Nanobody design against an archaeal HEPN domain protein

The target is a HEPN domain-containing protein from Archaea, and the sequence used may represent just one domain of it. The site is almost entirely helical and mixes aromatic and aliphatic side chains with charged ones, many of them acidic. The binder is a 121-residue nanobody (VHH).

Target sequence: MKGYEECMGNGLLRKIPPSRQKAGESMKAAKNWIGEAEKNIQNQTFNSSVISSYLAMFHSARSILFKDGVREKSHFCIARYLEEKYAKPGSLEQKWIDLLDYYRDLRHERPIQHKFFH

Starting nanobody: QVQLVESGGGLVQAGGSLRLSCAASGRTEFVLPMGWFRQAPGKEREFVAVVLEFPGITDYAHSVKGRFTISRDNAKNTVYLQMNSLKPEDTAVYYCAVAVGGYGGTRRYYWGQGTQVTVSS

Backbone model:
């Protein structure tokens, strides 16, 4: 049982005071990681491209949570929050949640090409 | 509920080129990585190339780097493998593979039927 309800029930998503300042700081971090991802893609460094792209997405997602007054305790649960509160209602395309999930897992695997290994 | 159809295989002389295509159909929204694998007779299937949702993020097996180029056309849900400077050791059945995301972080993997590539010396 791995959904939004389990994340809430296990305390892996917590209410905090909403903060536009922390959301802005997270968005600035996301923009910095976008710059790193662009450099890594340009340099054709696959592993670094995956890691920096993930961090850009992660900090963008965290900006949304800070604006909503939510703090995640698990990277998995940040994706479940966005899926429940944004993707299901139609405010965000599901493909961005799918990318966040995929890159979260991919950044831990070495070598990454083994993802397709039987 | 995703079907993959490879095409473009055949017989070619060493040093030649082929372009493989793999078209995905069915429920293709949320397709993430697309890639190519190959299997020579008596050998295990091996990774050849992968392209992620962002086409600039690609990876290749060491043995094909500089000779093969993977690309994708997201509008057509199609992945391509341009194979240049072909060698007899590239002879294999080439398989297309895709990952498809879903709710809750689920993923499913789909494989094509394969297309034969034969490189003669």
């Amino acid at each position: 049982m791995k959904g939004y309800e389990e994340c809430m029930g296990n305390g892996l998503l917590r209410k905090i005071p909403p903060s536009r300042q922390k959301a802005g700081e997270s968005m600035k971090a996301a923009k910095n990681w976008i710059g790193e991802a662009e450099k890594n893609i340009q340099n054709q460094t696959f592993n670094s491209s995956v890691i920096s792209s993930y961090l850009a997405m992660f900090h963008s997602a965290r900006s949304i949570l800070f604006k909503d007054g939510v703090r995640e305790k698990s990277h998995f649960c940040i994706a479940r929050y966005l899926e429940e509160k944004y993707a299901k209602p139609g405010s965000l395309e599901q493909k961005w949640i799918d990318l966040l999930d995929y890159y979260r897992d991919l950044r831990h695997e070495r070598p990454i090409q083994h993802k397709f290994f039987h | 509920q995703v079907q993959l159809v490879e095409s473009g295989g055949g017989l070619v002389q060493a040093g030649g080129s082929l372009r493989l295509s793999c078209a995905a159909s069915g429920r293709t929204e949320f397709v993430l990585p697309m890639g190519w694998f190959r299997q020579a007779p008596g050998k295990e299937r091996e990774f050849v190339a992968v392209v992620l949702e962002f086409p600039g993020i690609t990876d290749y097996a060491h043995s094909v780097k500089g000779r093969f180029t993977i690309s994708r056309d997201n509008a057509k849900n199609t992945v391509y493998l341009q194979m240049n400077s072909l060698k007899p050791e590239d002879t294999a059945v080439y398989y297309c593979a895709v990952a498809v995301g879903g709710y809750g972080g689920t993923r499913r993997y789909y494989w094509g039927q394969g297309t034969q590539v034969t490189v003669s010396s």

All structures and effects described here come from computation, not from experiment. Numbering runs sequentially along each chain and follows no antibody scheme. Substitutions are always in the nanobody, and each variant is built on and compared with the working design, the best one so far, which at first is the starting sequence.

Leu52Val with Ile57Asn, both in CDR2, is predicted to destabilize the complex greatly. Leu52 lies against target Phe46 and Tyr103, whereas the shorter valine gives up Phe46 and touches target Phe116. Asn57 keeps isoleucine's contacts with target Ile41 and Phe46 and forms hydrogen bonds to target Ser49 and Tyr103. Thinner packing around Phe46 may be the cost, but the two effects cannot be separated.

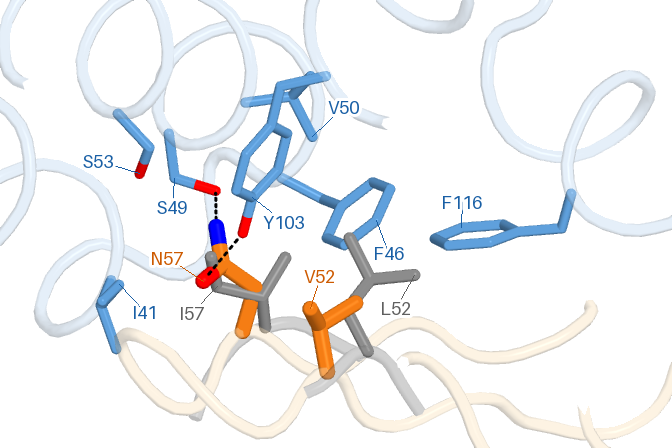
Ile57Asn and Leu52Val near target Ile41, Phe46, Ser49, Tyr103 and Phe116, with old side chains in gray, new ones in orange and target residues in blue. Throughout, dashed lines are the polar contacts of just the one model drawn; the discussion ignores those that don't recur across predictions.

Phe30Thr in CDR1 with Gly102Tyr in CDR3 gives much lower predicted affinity. Phe30 rests on target Gln94, while threonine only grazes target Lys95. The new tyrosine meets target Asp101 and hydrogen-bonds to target Asp105, but the pose shifts, and the nanobody's Ile57 and Tyr103 lose contacts. A large ring in place of glycine may be hard to fit without moving the binder.

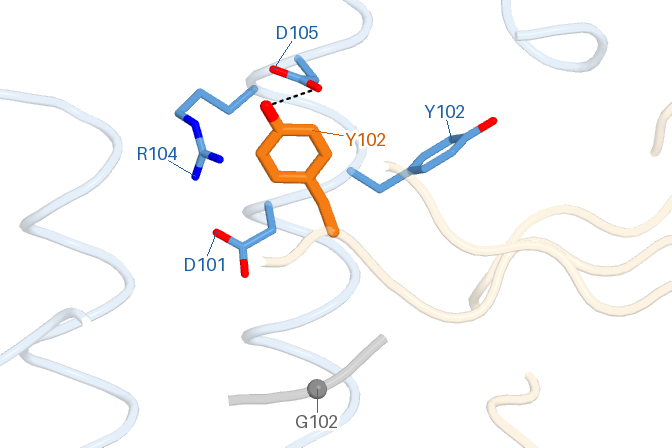
Gly102Tyr near target Asp101, Tyr102, Arg104 and Asp105, with the old binder laid onto the new pose.

With Ile57Pro in CDR2 and Ala99Lys in CDR3, predicted affinity is far lower. Proline touches the same target residues as isoleucine, lysine lies against target Phe116, and the nanobody's Tyr103 leaves target Gln94. These modest changes do not account for so large a drop. Backbone strain from proline or a partly buried lysine charge are possibilities.

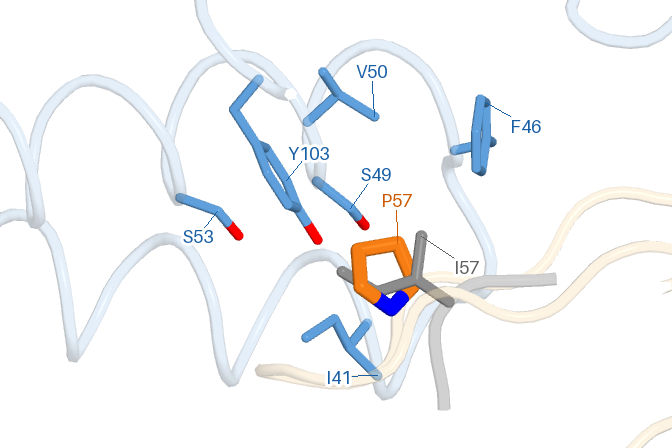
Ile57Pro among target Ile41, Phe46, Ser49, Val50, Ser53 and Tyr103.

Asp59Val in CDR2 plus Arg107Met in CDR3 is predicted to be strongly destabilizing. In the working design, Asp59 sits against target Phe46, and Arg107 lies on target Tyr102 while forming a salt bridge with target Asp105. Methionine cannot make that bridge, but the variant has no reliable modelled pose, so its contacts cannot say which substitution matters.

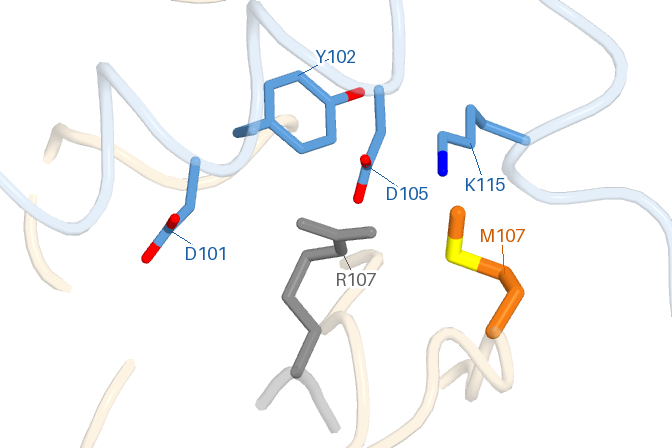
Arg107Met near target Asp101, Tyr102, Asp105 and Lys115, with the variant laid onto the earlier design's pose.

Changing the CDR3 neighbours, Tyr103Arg and Gly104Asp, lowers predicted affinity. Originally the tyrosine packs against target Glu83 and Gln94, and the glycine backbone hydrogen-bonds to Glu83. In a shifted pose, arginine forms a salt bridge with Glu83 but also approaches the like charge of target Arg80. Asp104 loses the backbone bond and merely brushes target Phe76. The new ion pair apparently does not repay these costs.

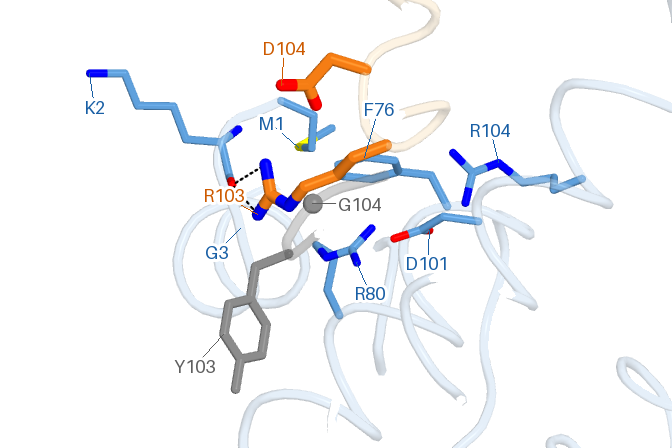
Tyr103Arg and Gly104Asp near target Lys2, Phe76, Arg80, Asp101 and Arg104, with the old binder laid onto the new pose.

A large predicted destabilization follows Gly35Phe in CDR1 with Gly104Trp in CDR3. Phe35 reaches target Ile112, where glycine had no steady contact. Trp104, however, hardly touches target Asp105 and lacks the backbone bond to target Glu83. The nanobody's Tyr103 moves from target Glu83 and Gln94 to Phe76, Arg80 and Asp101, suggesting that the added bulk displaces CDR3.

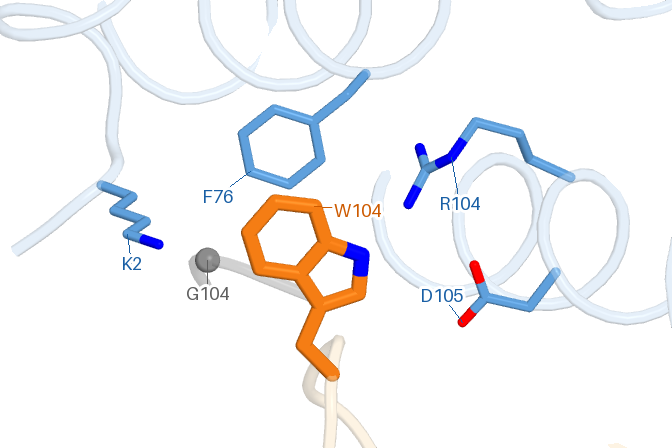
Gly104Trp near target Lys2, Phe76, Arg104 and Asp105, with the old binder laid onto the new pose.

Pro33Asp in CDR1 with Tyr103Gln in CDR3 is predicted to destabilize the complex. Aspartate retains proline's packing against target Tyr102 and Phe116 and adds a hydrogen bond to Tyr102. Glutamine keeps target Gln94 but loses Glu83. The lost ring contact, or the cost of placing a charge between aromatic side chains, may outweigh the new bond.

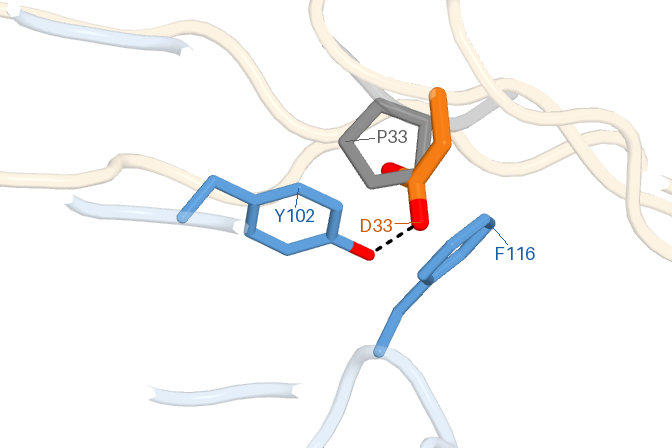
Pro33Asp beside target Tyr102 and Phe116.

Pro33Ser in CDR1 with Pro55Phe in CDR2 is predicted to stabilize the complex, and this becomes the working design. Serine gives up target Phe116 but hydrogen-bonds to target Tyr102 without bringing a charge. Pro55 had no steady contact, whereas phenylalanine packs against target Ser53, Met57 and Tyr103, plausibly covering unused nonpolar surface. The nanobody's Phe47 and Val50 also gain target Ile112, and its Leu52 gains target Leu106. Either substitution, or both, could be responsible.

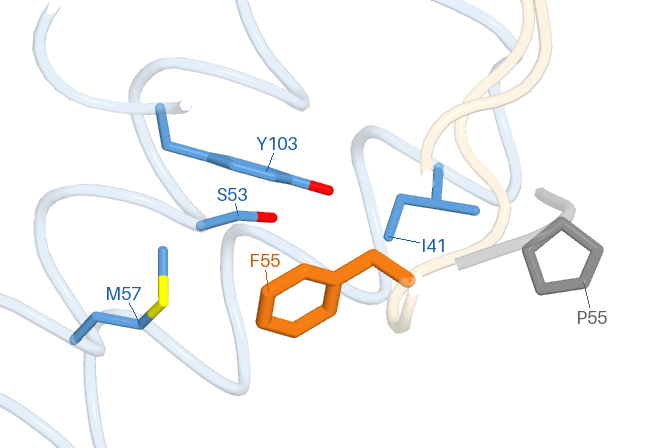
Pro55Phe near target Ile41, Ser53, Met57 and Tyr103, with the old binder laid onto the new pose.

Predicted affinity is lower for Phe54His with Phe55Tyr in CDR2. Phe54 lies on the hydrophobic target residues Trp96 and Leu99, and the more polar histidine leaves them for target Tyr103. Tyr55 touches target Ile41 in place of Ser53, Met57 and Tyr103. Backbone hydrogen bonds from the nanobody's Glu53 and Gly105 also disappear, so the more polar pair of rings seems to seat less well.

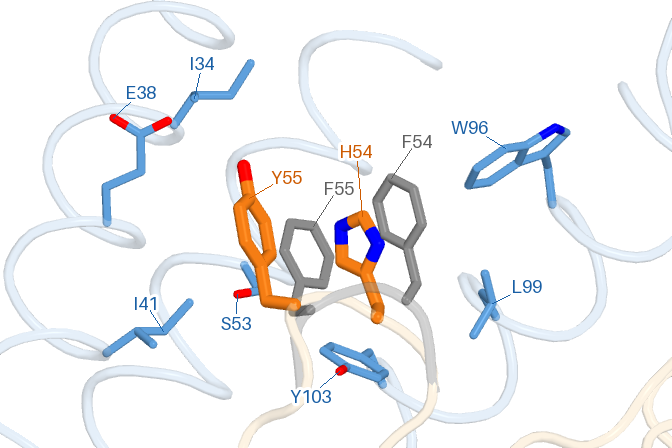
Phe55Tyr and Phe54His near target Ile41, Ser53, Trp96, Leu99 and Tyr103.

The aromatic pair Asp59Phe and Arg107Tyr is predicted to destabilize the complex. Phe59 keeps target Phe46 and adds Ile112. Tyr107 trades the salt bridge with target Asp105 for a neutral hydrogen bond, bonds to the backbone of target Asp101 and Tyr102, and removes a positive charge near target Lys115. These contacts look reasonable and do not clearly explain the decline.

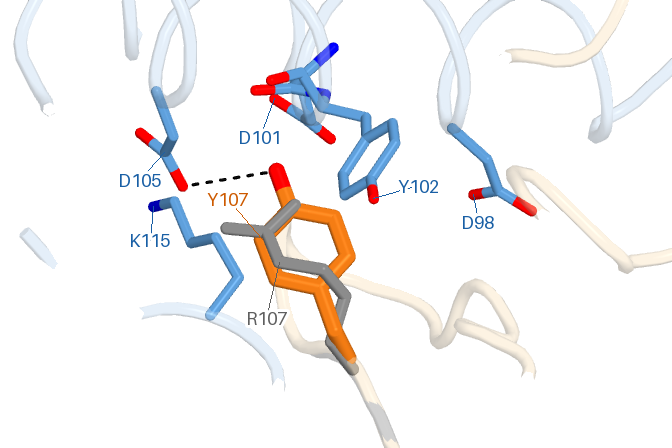
Arg107Tyr near target Asp98, Asp101, Tyr102, Asp105 and Lys115.

Asp59Ile with Tyr103Asn brings a steep fall in predicted affinity. Isoleucine touches target Phe46 and Ile112, as phenylalanine did. Where the tyrosine now spans target Glu83, Lys88 and Gln94, the short asparagine scarcely reaches Glu83. The nanobody's Leu52 also loses target Phe46, and its Phe55 loses target Met57, so both CDR2 and CDR3 may be less well supported.

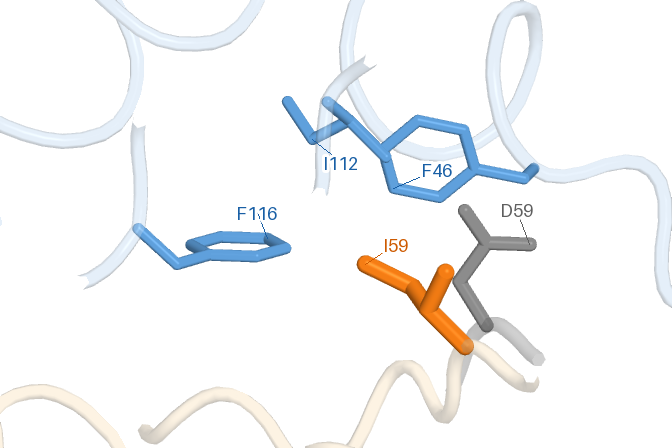
Asp59Ile beside target Phe46, Ile112 and Phe116.

Ser33Gly with Phe55Asn leaves predicted affinity about the same, and the working design is kept. Glycine loses the hydrogen bond to target Tyr102. Asn55 gives up target Met57 but touches Ile41 and hydrogen-bonds to target Ser53 and Tyr103, while the nanobody's Leu52 picks up target Tyr102. Polar bonds can apparently stand in for ring packing at position 55, although the two substitutions might offset each other.

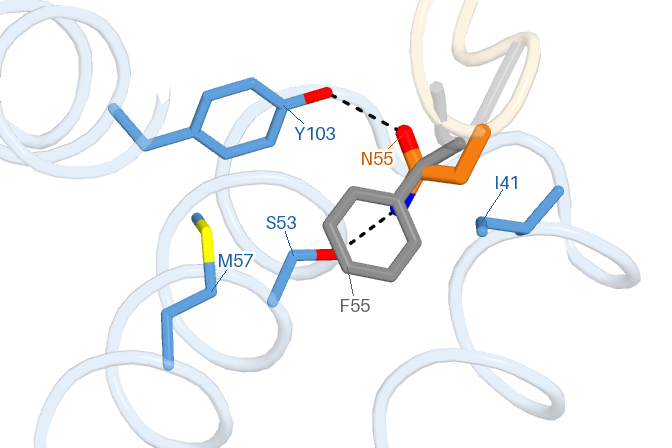
Phe55Asn among target Ile41, Ser53, Met57 and Tyr103.

For Leu32Gln in CDR1 with Tyr109Trp in CDR3, predicted affinity is lower. Leucine packs against target Asp98, Leu99 and Tyr102, whereas glutamine loses Leu99 and bonds to the Asp98 backbone. Tryptophan stays on target Phe116 but swaps tyrosine's contacts with target Lys115 for a hydrogen bond to the backbone of target His118. The nanobody's Arg107 also stops packing on target Asp105. The lost packing probably outweighs the new bonds.

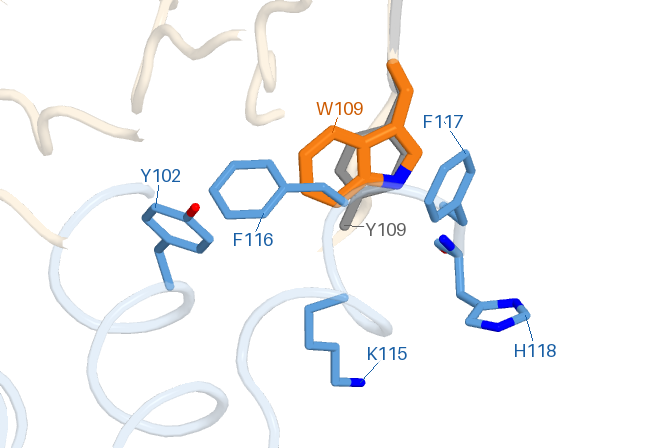
Tyr109Trp near target Tyr102, Lys115, Phe116, Phe117 and His118.

Leu32Phe with Tyr103Met is predicted to destabilize the complex severely. Phenylalanine touches the same target residues as leucine, but the nanobody's Phe30 gains target Lys95 and Leu99 and its Phe55 loses target Met57, hinting at a rearrangement. Methionine retains only target Glu83, without Lys88 or Gln94. A flexible chain may be a poor replacement for the broad tyrosine ring.

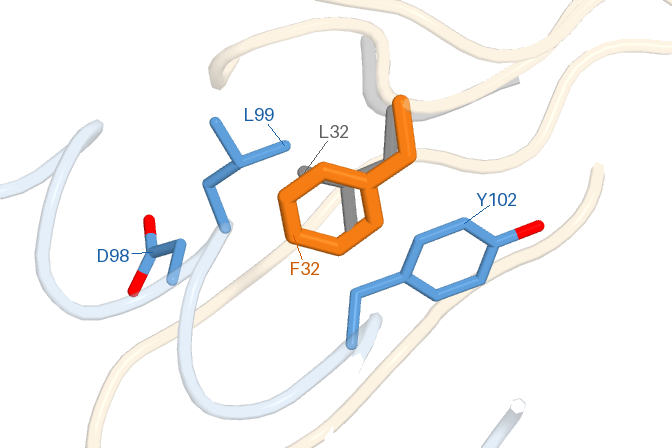
Leu32Phe against target Asp98, Leu99 and Tyr102.

Val50Ile with Phe55Tyr, both in CDR2, has essentially no effect on predicted stability and is not carried forward. The longer isoleucine keeps target Ile112 and reaches Phe116. Tyr55 retains target Ser53 and trades Met57 and Tyr103 for Ile41. Since tyrosine is tolerated here, Phe54His becomes the likelier cause of the earlier decline, unless Ile50 is masking a cost.

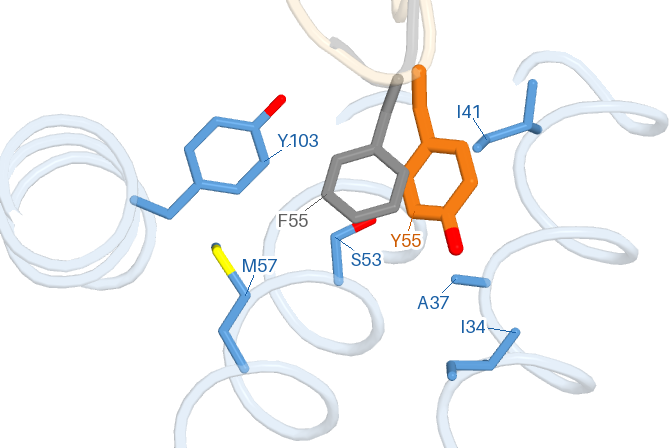
Phe55Tyr near target Ala37, Ile41, Ser53, Met57 and Tyr103.

Predicted affinity is much lower with Leu32Tyr and Gly102Asn. Tyr32 keeps leucine's partners, and Asn102 makes only a glancing contact with target Asp98. The losses fall on their neighbours: the nanobody's Ser33 stops packing on target Tyr102, and both its Tyr103 and the Gly104 backbone lose target Glu83. Larger side chains at these positions may push adjacent residues out of place.

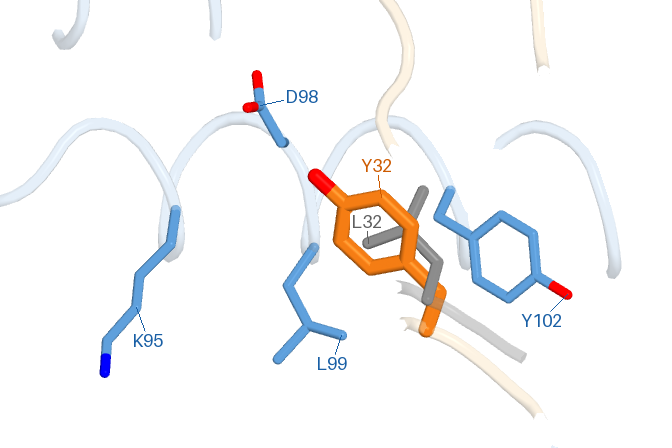
Leu32Tyr near target Lys95, Asp98, Leu99 and Tyr102.

Phe30Thr with Ile57Asn raises predicted affinity and becomes the working design. Phe30 by now only skims target Asp98, whereas threonine hydrogen-bonds to it and packs against target Lys95. Asn57 loses target Val50 but keeps Ile41, Phe46 and Tyr103, and its amide bonds to the target's Ser49 backbone and to Ser49, Ser53 and Tyr103 side chains. These hydroxyl-rich surroundings plausibly suit a polar group. Both substitutions appeared in much poorer variants earlier, so their partners then, Gly102Tyr and Leu52Val, or the absence of Ser33 and Phe55, may explain those results.

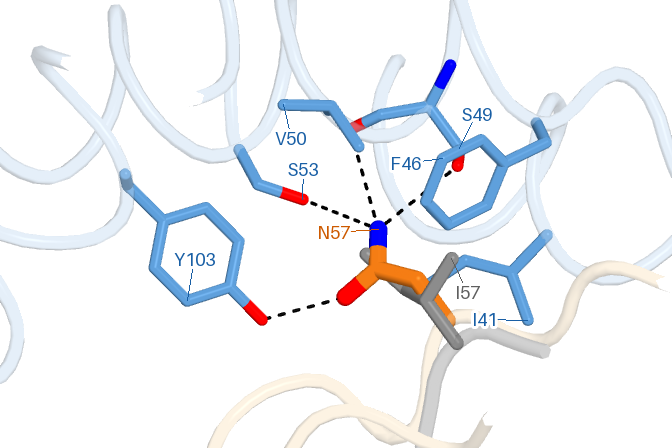
Ile57Asn among target Ile41, Phe46, Ser49, Val50, Ser53 and Tyr103.

Gly104Ser with Arg107Met leaves predicted stability about unchanged, so the working design stands. Serine preserves the backbone bond to target Glu83 and adds a side-chain bond. Methionine packs against target Asp101 and Tyr102, losing arginine's bond to the Asp101 backbone and its salt bridge with target Asp105, but also the like charge near target Lys115. The bridge thus appears dispensable here, which casts some suspicion on Asp59Val in the earlier pairing.

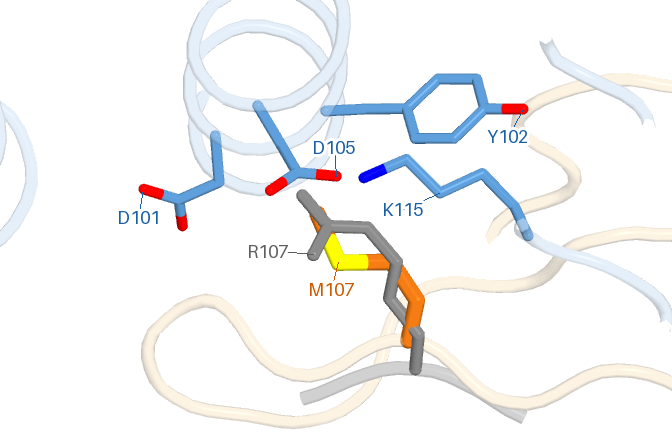
Arg107Met near target Asp101, Tyr102, Asp105 and Lys115.

The best design overall carries Phe30Thr, Pro33Ser, Pro55Phe and Ile57Asn. Its interface is modelled with confidence, and its predicted affinity is far higher than that of the starting nanobody.

Final nanobody: QVQLVESGGGLVQAGGSLRLSCAASGRTETVLSMGWFRQAPGKEREFVAVVLEFFGNTDYAHSVKGRFTISRDNAKNTVYLQMNSLKPEDTAVYYCAVAVGGYGGTRRYYWGQGTQVTVSS

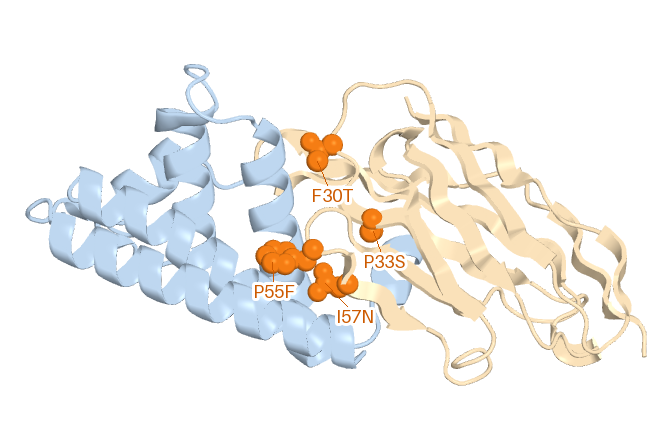
The final complex, with the target in pale blue, the binder in pale orange and the side chains that differ from the start as orange spheres.

Although no substitution was tested alone, the predictions favor hydrophobic packing interspersed with small, neutral hydrogen-bonding groups. In CDR2, that means Leu52 against target Phe46, Tyr103 and Leu106, Phe54 on target Trp96 and Leu99, and Asn57 among the target's hydroxyls. Position 55 is best served by a side chain that reaches target Ser53, with phenylalanine chosen and asparagine or tyrosine tolerated in some pairings. In CDR1, Thr30 and Ser33 bond to target Asp98 and Tyr102, flanking Leu32. In CDR3, Tyr103 lies against target Glu83 and Gln94, with glycine at 102 and glycine or serine at 104. The nanobody's Phe37, Phe47, Tyr109 and Trp111 complete the interface along the target stretch from Ile112 to Phe117.

The predictions argue against replacing the nanobody's Leu32 or Tyr103, enlarging Gly102, putting aspartate or tryptophan at 104, or making position 59 hydrophobic, since every variant with such a change has lower predicted affinity. A new contact or salt bridge seems to be of little value when it comes with neighbouring residues losing their hold on the target.